Mutating a minibinder against a recombinase catalytic domain

The target was a resolvase/invertase-type recombinase catalytic domain-containing protein from Eubacteriales.

Target sequence: MNTCRMNIYSNYKNENVAIYAKKSSEKENVNEHIMGKVTWMKMEIEEFGVNILEFVDSHTKGEYKEINKLIELVKKSEIKAILIWDFADIPTEIVEILVDECSKRDVYLNGFLTTINTKEII

Starting binder: DDEFIEELIDEAQEGFRAFGINYTREELRAVVLAALPEARRLGLSSAEARQALRVAMRELFKEQFFRNR

Modelled complex:
């Protein structure tokens, strides 16, 4: 049994913590699916009193306005932690930029569906 | 903690429904009640136990999500 004794988000009370998701398709009942993604991510962090900032991109391929907006806030040191619904929803080159900027500024970056920082808090 | 548990069940149920997964409150409560004795045996604080319950719900969701994908 994998026991999680301390959630990293307990360190971010009153700090800006971003959640990011991309809509799956135009024809899904869009509000239900994106609301579900947002709901699940909020459930992970809401108990810790963080200031949640939501970034949701449209389903349209090639449209990544919100993740790029989030990256700009990271560059301004306005974000302390980020939870991404699924890194597979983001082009590899954008993920690489996000990882690099978060590393430079000690921003905790993790994925909801695919955890990438569970063991590497570096 | 009864209030936390009921809130967790409500949130999880809505989260499951958003993906077409229809657990009843009784089923979700059973997940919680199965996990609580283990948290107590491990000596988890109240905060740690609450986090463990959230993790259990998240892992259940991920299992169902990938099964139905």
């Amino acid at each position: 049994m994998n026991t999680c004794r301390m959630n990293i988000y307990s360190n971010y009370k009153n700090e800006n913590v971003a959640i990011y998701a991309k809509k799956s398709s135009e024809k899904e009942n869009v509000n239900e699916h994106i609301m579900g993604k947002v709901t699940w991510m909020k459930m992970e962090i809401e108990e810790f009193g963080v200031n949640i900032l939501e970034f949701v991109d449209s389903h349209t391929k090639g449209e990544y306005k919100e993740i790029n907006k989030l990256i700009e806030l990271v560059k301004k040191s306005e974000i302390k932690a980020i939870l991404i619904w699924d890194f597979a929803d983001i082009p590899t080159e954008i993920v690489e930029i996000l990882v690099d900027e978060c590393s430079k500024r000690d921003v905790y970056l993790n994925g909801f569906l695919t955890t990438i920082n569970t063991k590497e808090i570096i | 903690d009864d209030e936390f548990i009921e809130e967790l069940i409500d949130e999880a149920q809505e989260g499951f429904r958003a993906f077409g997964i229809n657990y009843t409150r009784e089923e979700l409560r059973a997940v919680v009640l199965a996990a609580l004795p283990e948290a107590r045996r491990l000596g988890l604080s109240s905060a740690e136990a609450r986090q463990a319950l959230r993790v259990a719900m998240r892992e259940l969701f991920k299992e169902q999500f990938f099964r139905n994908r």

Every structure and every effect on binding described here came from computation, not experiment.

The first trial changed the binder's arginine 54 to glutamate. In helix 3, the arginine had formed a salt bridge with target Glu47 and a hydrogen bond to the backbone of target Met43. The mutation appeared highly detrimental to predicted binding, and the starting design remained the current lead. No reliable complex emerged, probably because a negative charge now faced an acidic patch.

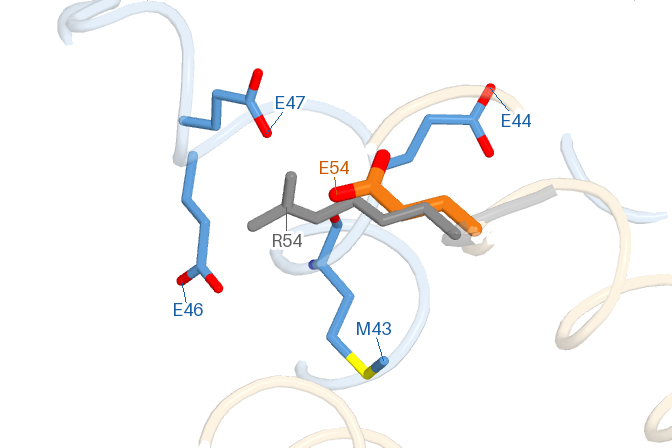
Arginine 54 (gray) to glutamate (orange), overlaid on the earlier pose, with target Met43, Glu44, Glu46 and Glu47 in blue. Throughout, dashed lines are the polar contacts of just the one model drawn; the discussion ignores those that don't recur across predictions.

The second trial combined phenylalanine 16 to lysine with arginine 50 to glutamate. The phenylalanine, in helix 1, had rested on target Trp40, while the arginine, in helix 3, had grazed target Glu47. This variant was predicted to bind far worse and was dropped. Its placement was uncertain, and either new charge could have been responsible.

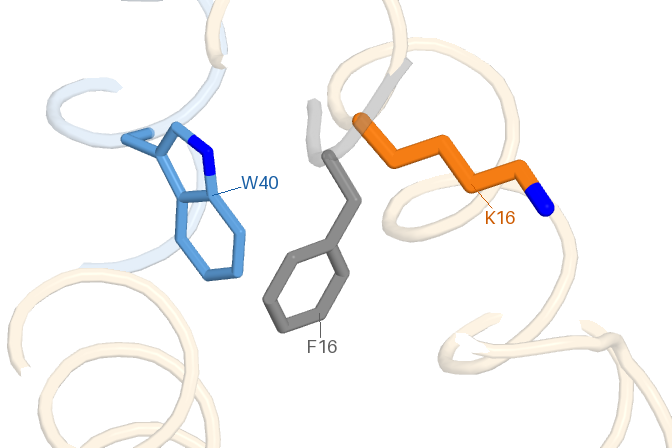
Phenylalanine 16 to lysine, overlaid on the earlier pose beside target Trp40.

The third trial changed glycine 15 to valine in helix 1, where the glycine backbone had hydrogen-bonded to target Trp40. With valine in place, the binder was expected to hold much more loosely, and the lead stood. No convincing pose was found, suggesting that a branched side chain did not fit so close to the target.

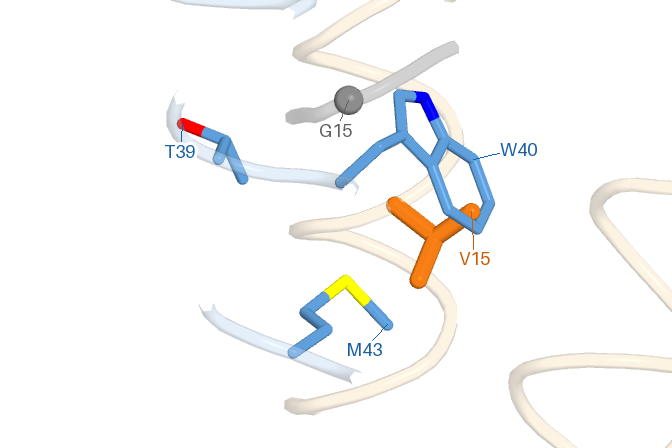
Glycine 15 to valine, overlaid on the earlier pose near target Thr39, Trp40 and Met43.

The fourth trial changed glutamate 11 to arginine. This helix 1 glutamate had lain against target Met43, near the like charge of target Glu46. The mutation appeared highly beneficial to predicted binding and entered the current lead. Arginine kept the Met43 contact and formed a salt bridge with Glu46, although binder Arg54 lost its hydrogen bond to Met43. Turning repulsion into attraction likely explained the gain.

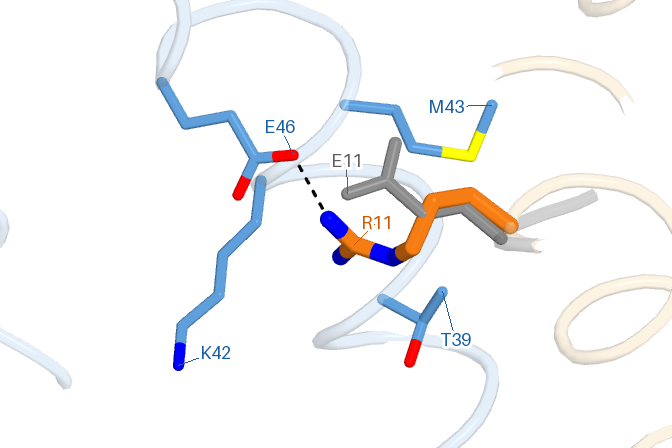
Glutamate 11 to arginine, with target Thr39, Lys42, Met43 and Glu46.

The fifth trial changed phenylalanine 19 to leucine in helix 1. The ring had nestled among target His33, Gly36, Lys37 and Trp85. The modelled interface bound far worse, and the variant was discarded. It yielded no dependable structure; perhaps the smaller leucine filled this site too poorly to anchor this version of the binder.

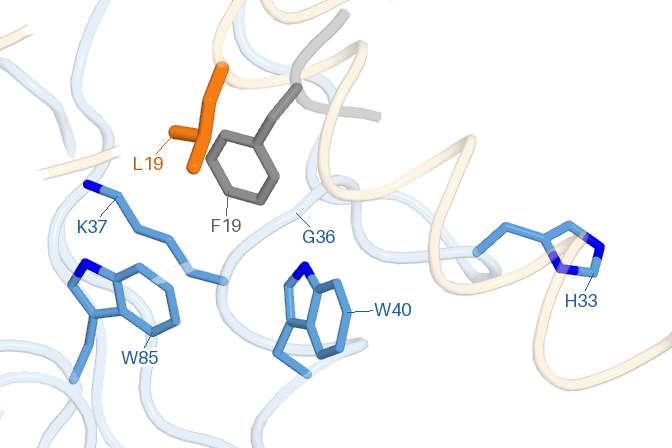
Phenylalanine 19 to leucine, among target His33, Gly36, Lys37, Trp40 and Trp85.

The sixth trial changed alanine 52 to tyrosine, at a helix 3 position without lasting target contact. With tyrosine there, the binder was predicted to bind about as before, so the lead was unchanged. Binder Ala47 gained a contact with target Met6, but the tyrosine found no steady partner, which probably explained its small effect.

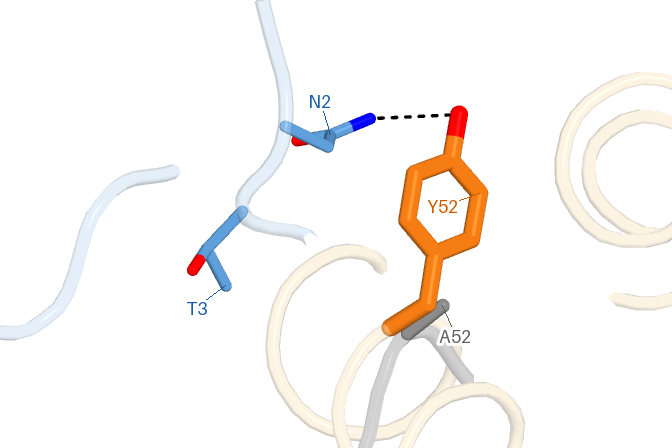
Alanine 52 to tyrosine, with target Asn2 and Thr3.

The seventh trial changed phenylalanine 4 to tryptophan, early in helix 1, where the phenylalanine had only brushed target Glu47. The mutation appeared beneficial to computed binding and joined Arg11 in the current lead. The tryptophan made no persistent target contact. However, binder Gln51 shifted from target Asn7 to Phe48, and binder Arg54 gained packing and a salt bridge with target Glu44, so the benefit may have been indirect.

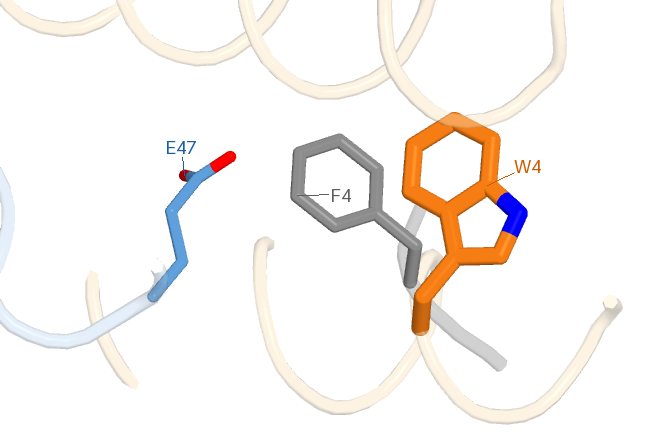
Phenylalanine 4 to tryptophan, with target Glu47.

The eighth trial repeated phenylalanine 19 to leucine in the new lead, where the ring touched target His33, Gly36, Lys37, Trp40 and Trp85. The variant was predicted to bind far worse and was set aside. Again it could not be placed reliably, suggesting that this lead also depended on the ring.

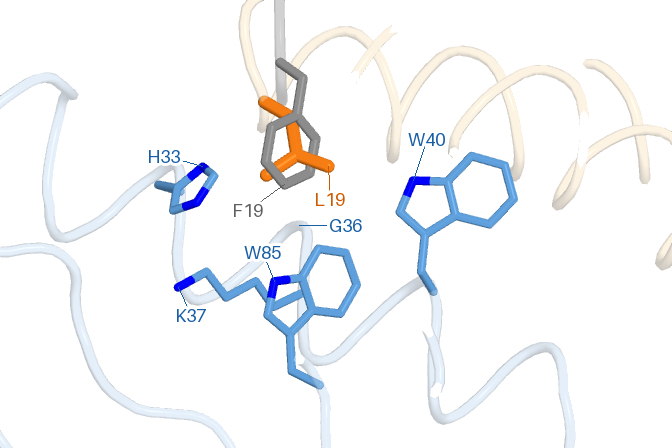
Phenylalanine 19 to leucine, beside target His33, Gly36, Lys37, Trp40 and Trp85.

The ninth trial paired alanine 12 to phenylalanine with alanine 18 to serine, both in helix 1. The first alanine had lightly touched target Trp40 and Met43, and the second target Glu32, His33 and Gly36. With both mutations, the modelled binder held much more loosely, and neither was kept. The new residues made similarly faint contacts. Elsewhere, binder Arg54 lost its salt bridge to target Glu44 and binder Met57 left target Trp40, while binder Arg50 met target Glu47 and binder Gln51 returned to target Asn7. The bulky phenylalanine may have shifted the helices, but its effect was not isolated.

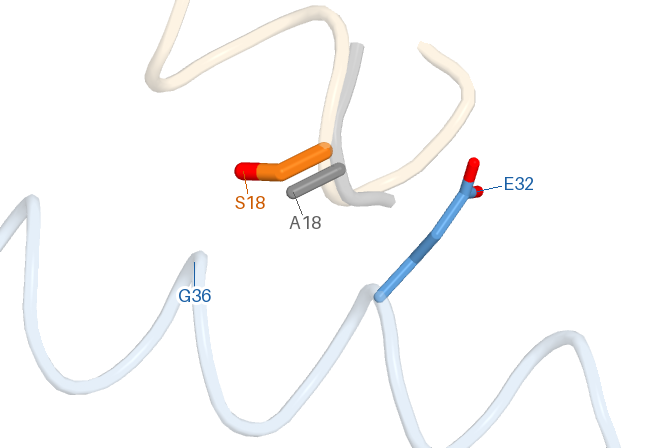
Alanine 18 to serine, with target Glu32 and Gly36.

The tenth trial combined glycine 15 to tryptophan with arginine 58 to leucine. The glycine had hydrogen-bonded to target Trp40; the arginine, in helix 3, had paired with target Glu44 and leaned on target Phe112. Together they appeared highly detrimental to predicted binding and were dropped. No credible complex formed, which could have reflected crowding at position 15, the missing salt bridge, or both.

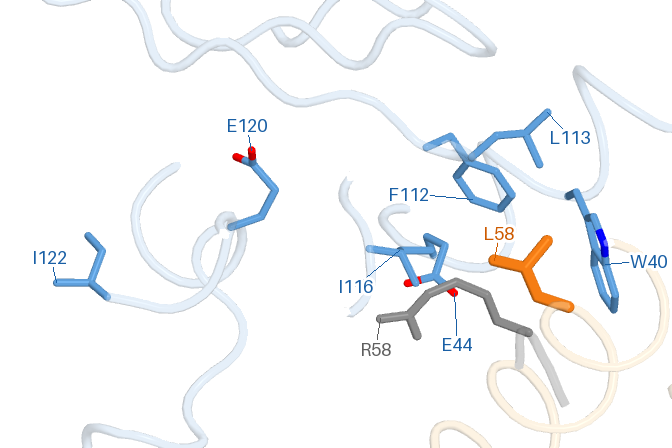
Arginine 58 to leucine, with target Trp40, Glu44, Phe112 and Leu113.

The eleventh trial paired alanine 12 to serine with phenylalanine 16 to asparagine. The alanine had skimmed target Trp40 and Met43, and the phenylalanine had packed against Trp40. The modelled interface bound better, and both mutations entered the current lead. Serine kept the light contacts, while asparagine only grazed Trp40. Binder Phe19 lost its Trp40 contact, and binder Arg69 gained a salt bridge with target Asp86. The local contacts did not explain the gain, but an aromatic ring at position 16 was evidently dispensable here.

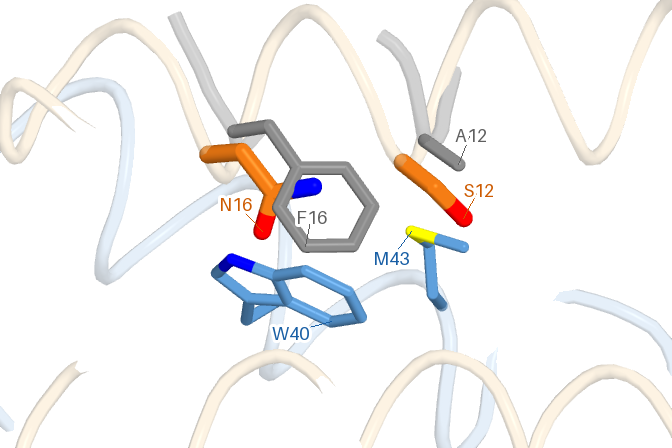
Alanine 12 to serine and phenylalanine 16 to asparagine, with target Trp40 and Met43.

The twelfth trial changed arginine 54 to lysine. In this lead, the arginine lay against target Met43 and Glu44, hydrogen-bonding to the backbone of the former and forming a salt bridge with the latter. With lysine substituted, the binder was expected to hold more loosely, so arginine stayed. Lysine hydrogen-bonded to both backbones, but its salt bridge went to target Glu47 and the Met43 packing vanished. Binder Arg58 also lost packing against Glu44. Positive charge alone seemed insufficient.

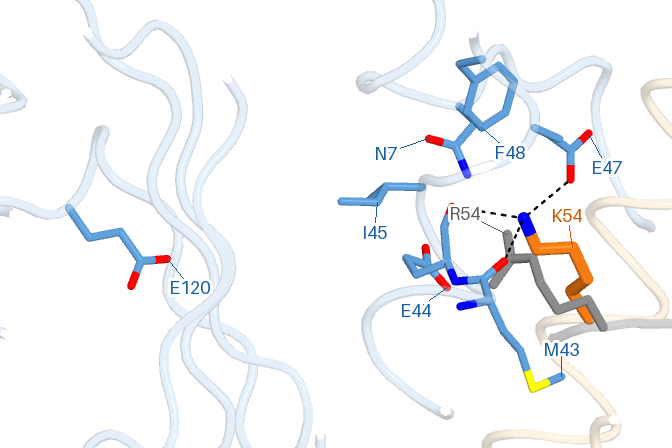
Arginine 54 to lysine, with target Met43, Glu44 and Glu47.

The thirteenth trial combined phenylalanine 19 to leucine with arginine 54 to tyrosine. The phenylalanine had contacted target His33, Gly36, Lys37 and Trp85, and the arginine target Met43 and Glu44. The pair appeared roughly inconsequential for predicted binding and was not carried forward. Leucine kept the ring's partners, while tyrosine packed against target Trp40, Met43 and Glu44 and hydrogen-bonded to Glu44. Among other shifts, Trp40 gained contacts with binder Ser12 and Arg58 and lost those with binder Gly15 and Met57. Tyrosine may have compensated for leucine, although the lead had also changed since leucine was tried alone.

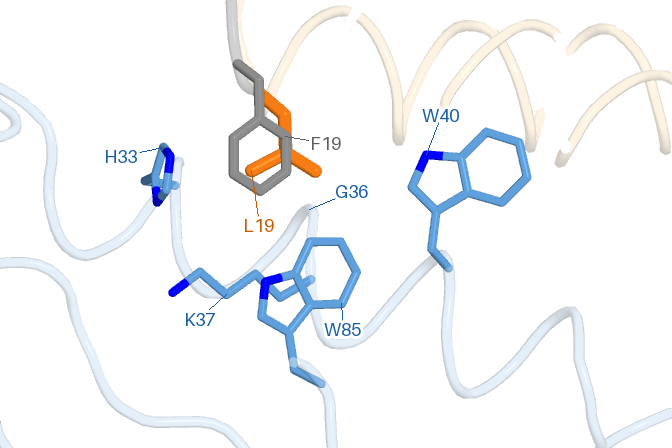
Phenylalanine 19 to leucine, with target His33, Gly36, Lys37, Trp40 and Trp85.

The fourteenth trial changed phenylalanine 61 to valine. This helix 3 ring had sat among target Trp40, Trp85 and Phe112. The variant was computed to bind far worse and was rejected. It had no trustworthy pose, probably because valine was too short to fill that aromatic cluster.

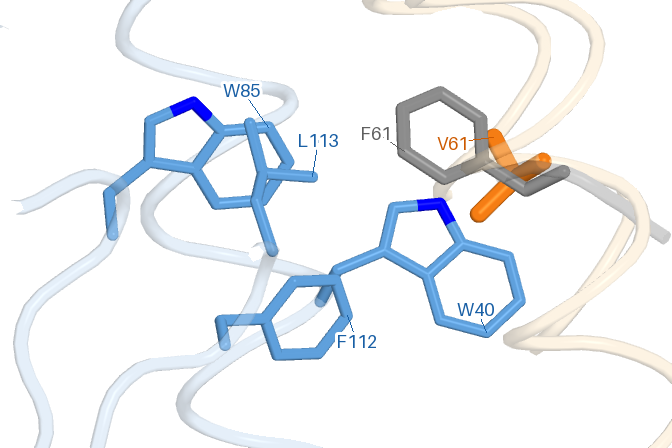
Phenylalanine 61 to valine, with target Trp40, Trp85, Phe112 and Leu113.

The fifteenth trial paired arginine 50 to asparagine with arginine 58 to histidine. The arginines had formed salt bridges with target Glu47 and Glu44, respectively, and the second also touched target Phe112. Once both were replaced, the binder was predicted to hold much more loosely, and the lead stood. No clear binding mode remained, plausibly because two positive charges had been withdrawn from an acidic surface.

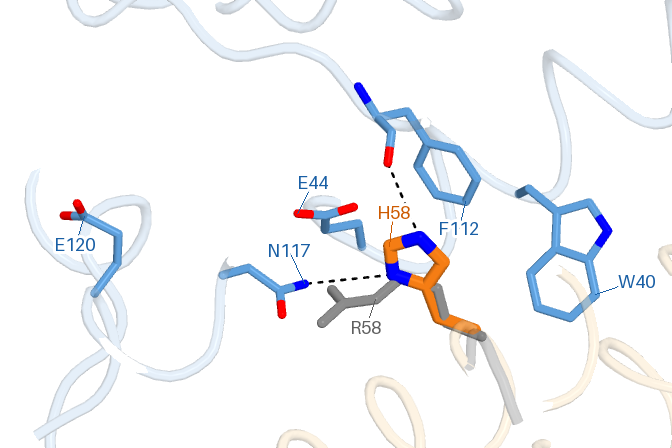
Arginine 58 to histidine, with target Trp40, Glu44 and Phe112.

The sixteenth trial changed lysine 62 to arginine in helix 3. The lysine had lain against target Phe112 and Leu113 and hydrogen-bonded to their backbones. The mutation appeared detrimental to modelled binding and was not kept. Arginine preserved the hydrogen bonds and Leu113 packing but lost the packing against Phe112, suggesting that its broader tip fitted this loop less well.

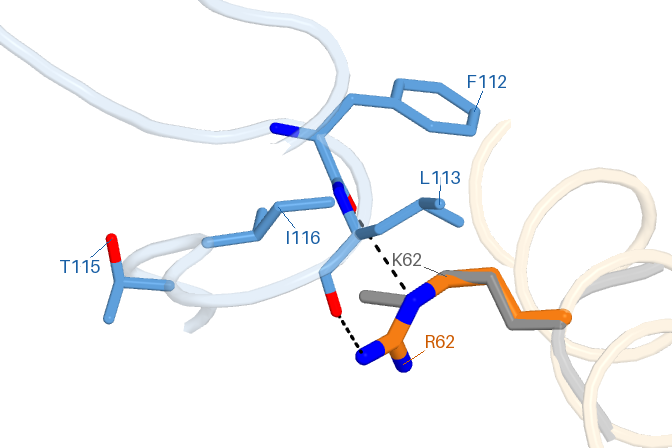
Lysine 62 to arginine, with target Phe112, Leu113, Thr115 and Ile116.

The seventeenth trial changed arginine 54 to proline, at the position engaging target Met43 and Glu44. The predicted interface bound far worse, and arginine was retained. The variant could not be positioned with confidence. Proline probably distorted helix 3 as well as removing the long side chain's contacts.

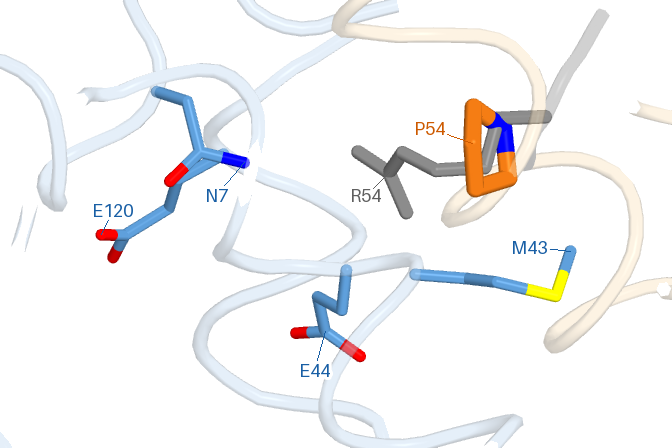
Arginine 54 to proline, with target Asn7, Met43, Glu44 and Glu120.

The eighteenth trial changed lysine 62 to threonine, where the lysine had packed and hydrogen-bonded with target Phe112 and Leu113. With threonine there, the binder was expected to hold more loosely, so lysine stayed. Threonine merely brushed Phe112 and was presumably too short to reach the loop's backbone.

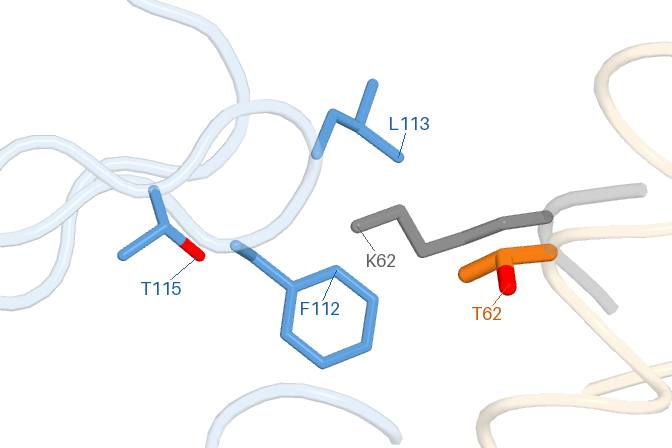
Lysine 62 to threonine, with target Phe112, Leu113 and Thr115.

The best design was the lead from the eleventh trial, carrying phenylalanine 4 to tryptophan, glutamate 11 to arginine, alanine 12 to serine and phenylalanine 16 to asparagine. It was predicted to bind far better than the starting design, with a confidently modelled interface.

Final binder: DDEWIEELIDRSQEGNRAFGINYTREELRAVVLAALPEARRLGLSSAEARQALRVAMRELFKEQFFRNR

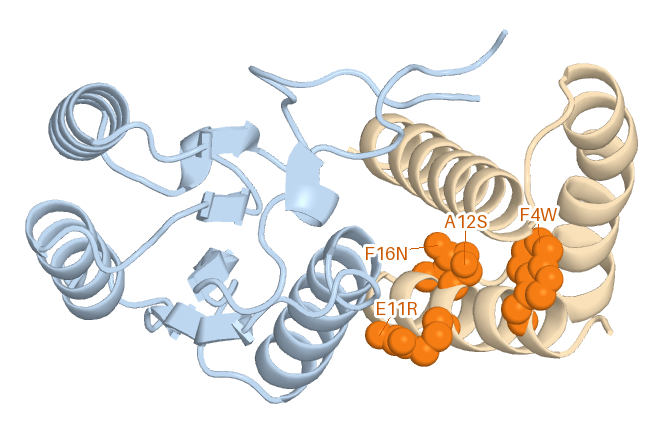
The final complex, with the target pale blue, the binder pale orange and the mutated side chains as orange spheres.

Overall, the predictions favored a binder that met the target's acidic patch with arginines: position 11 facing Glu46, position 50 facing Glu47, and positions 54 and 58 facing Glu44. They also favored aromatic packing around target Trp40 and Trp85, supplied by binder Phe19 and Phe61, although leucine at 19 was tolerated in one variant with tyrosine at 54. Glycine suited binder position 15, close to Trp40, and lysine suited position 62, against the target's Phe112 and Leu113 loop. Tryptophan at 4, and serine at 12 together with asparagine at 16, helped for less evident reasons. Binder Gln51, Met57, Phe65, Phe66 and Arg69 also made contacts but were never varied.

The predictions disfavored acidic residues opposite the target's glutamates, added bulk at binder position 15, proline at 54, and short side chains at 61 or 62. Even exchanges between arginine and lysine at 54 and 62 weakened predicted binding, so shape appeared to matter alongside charge.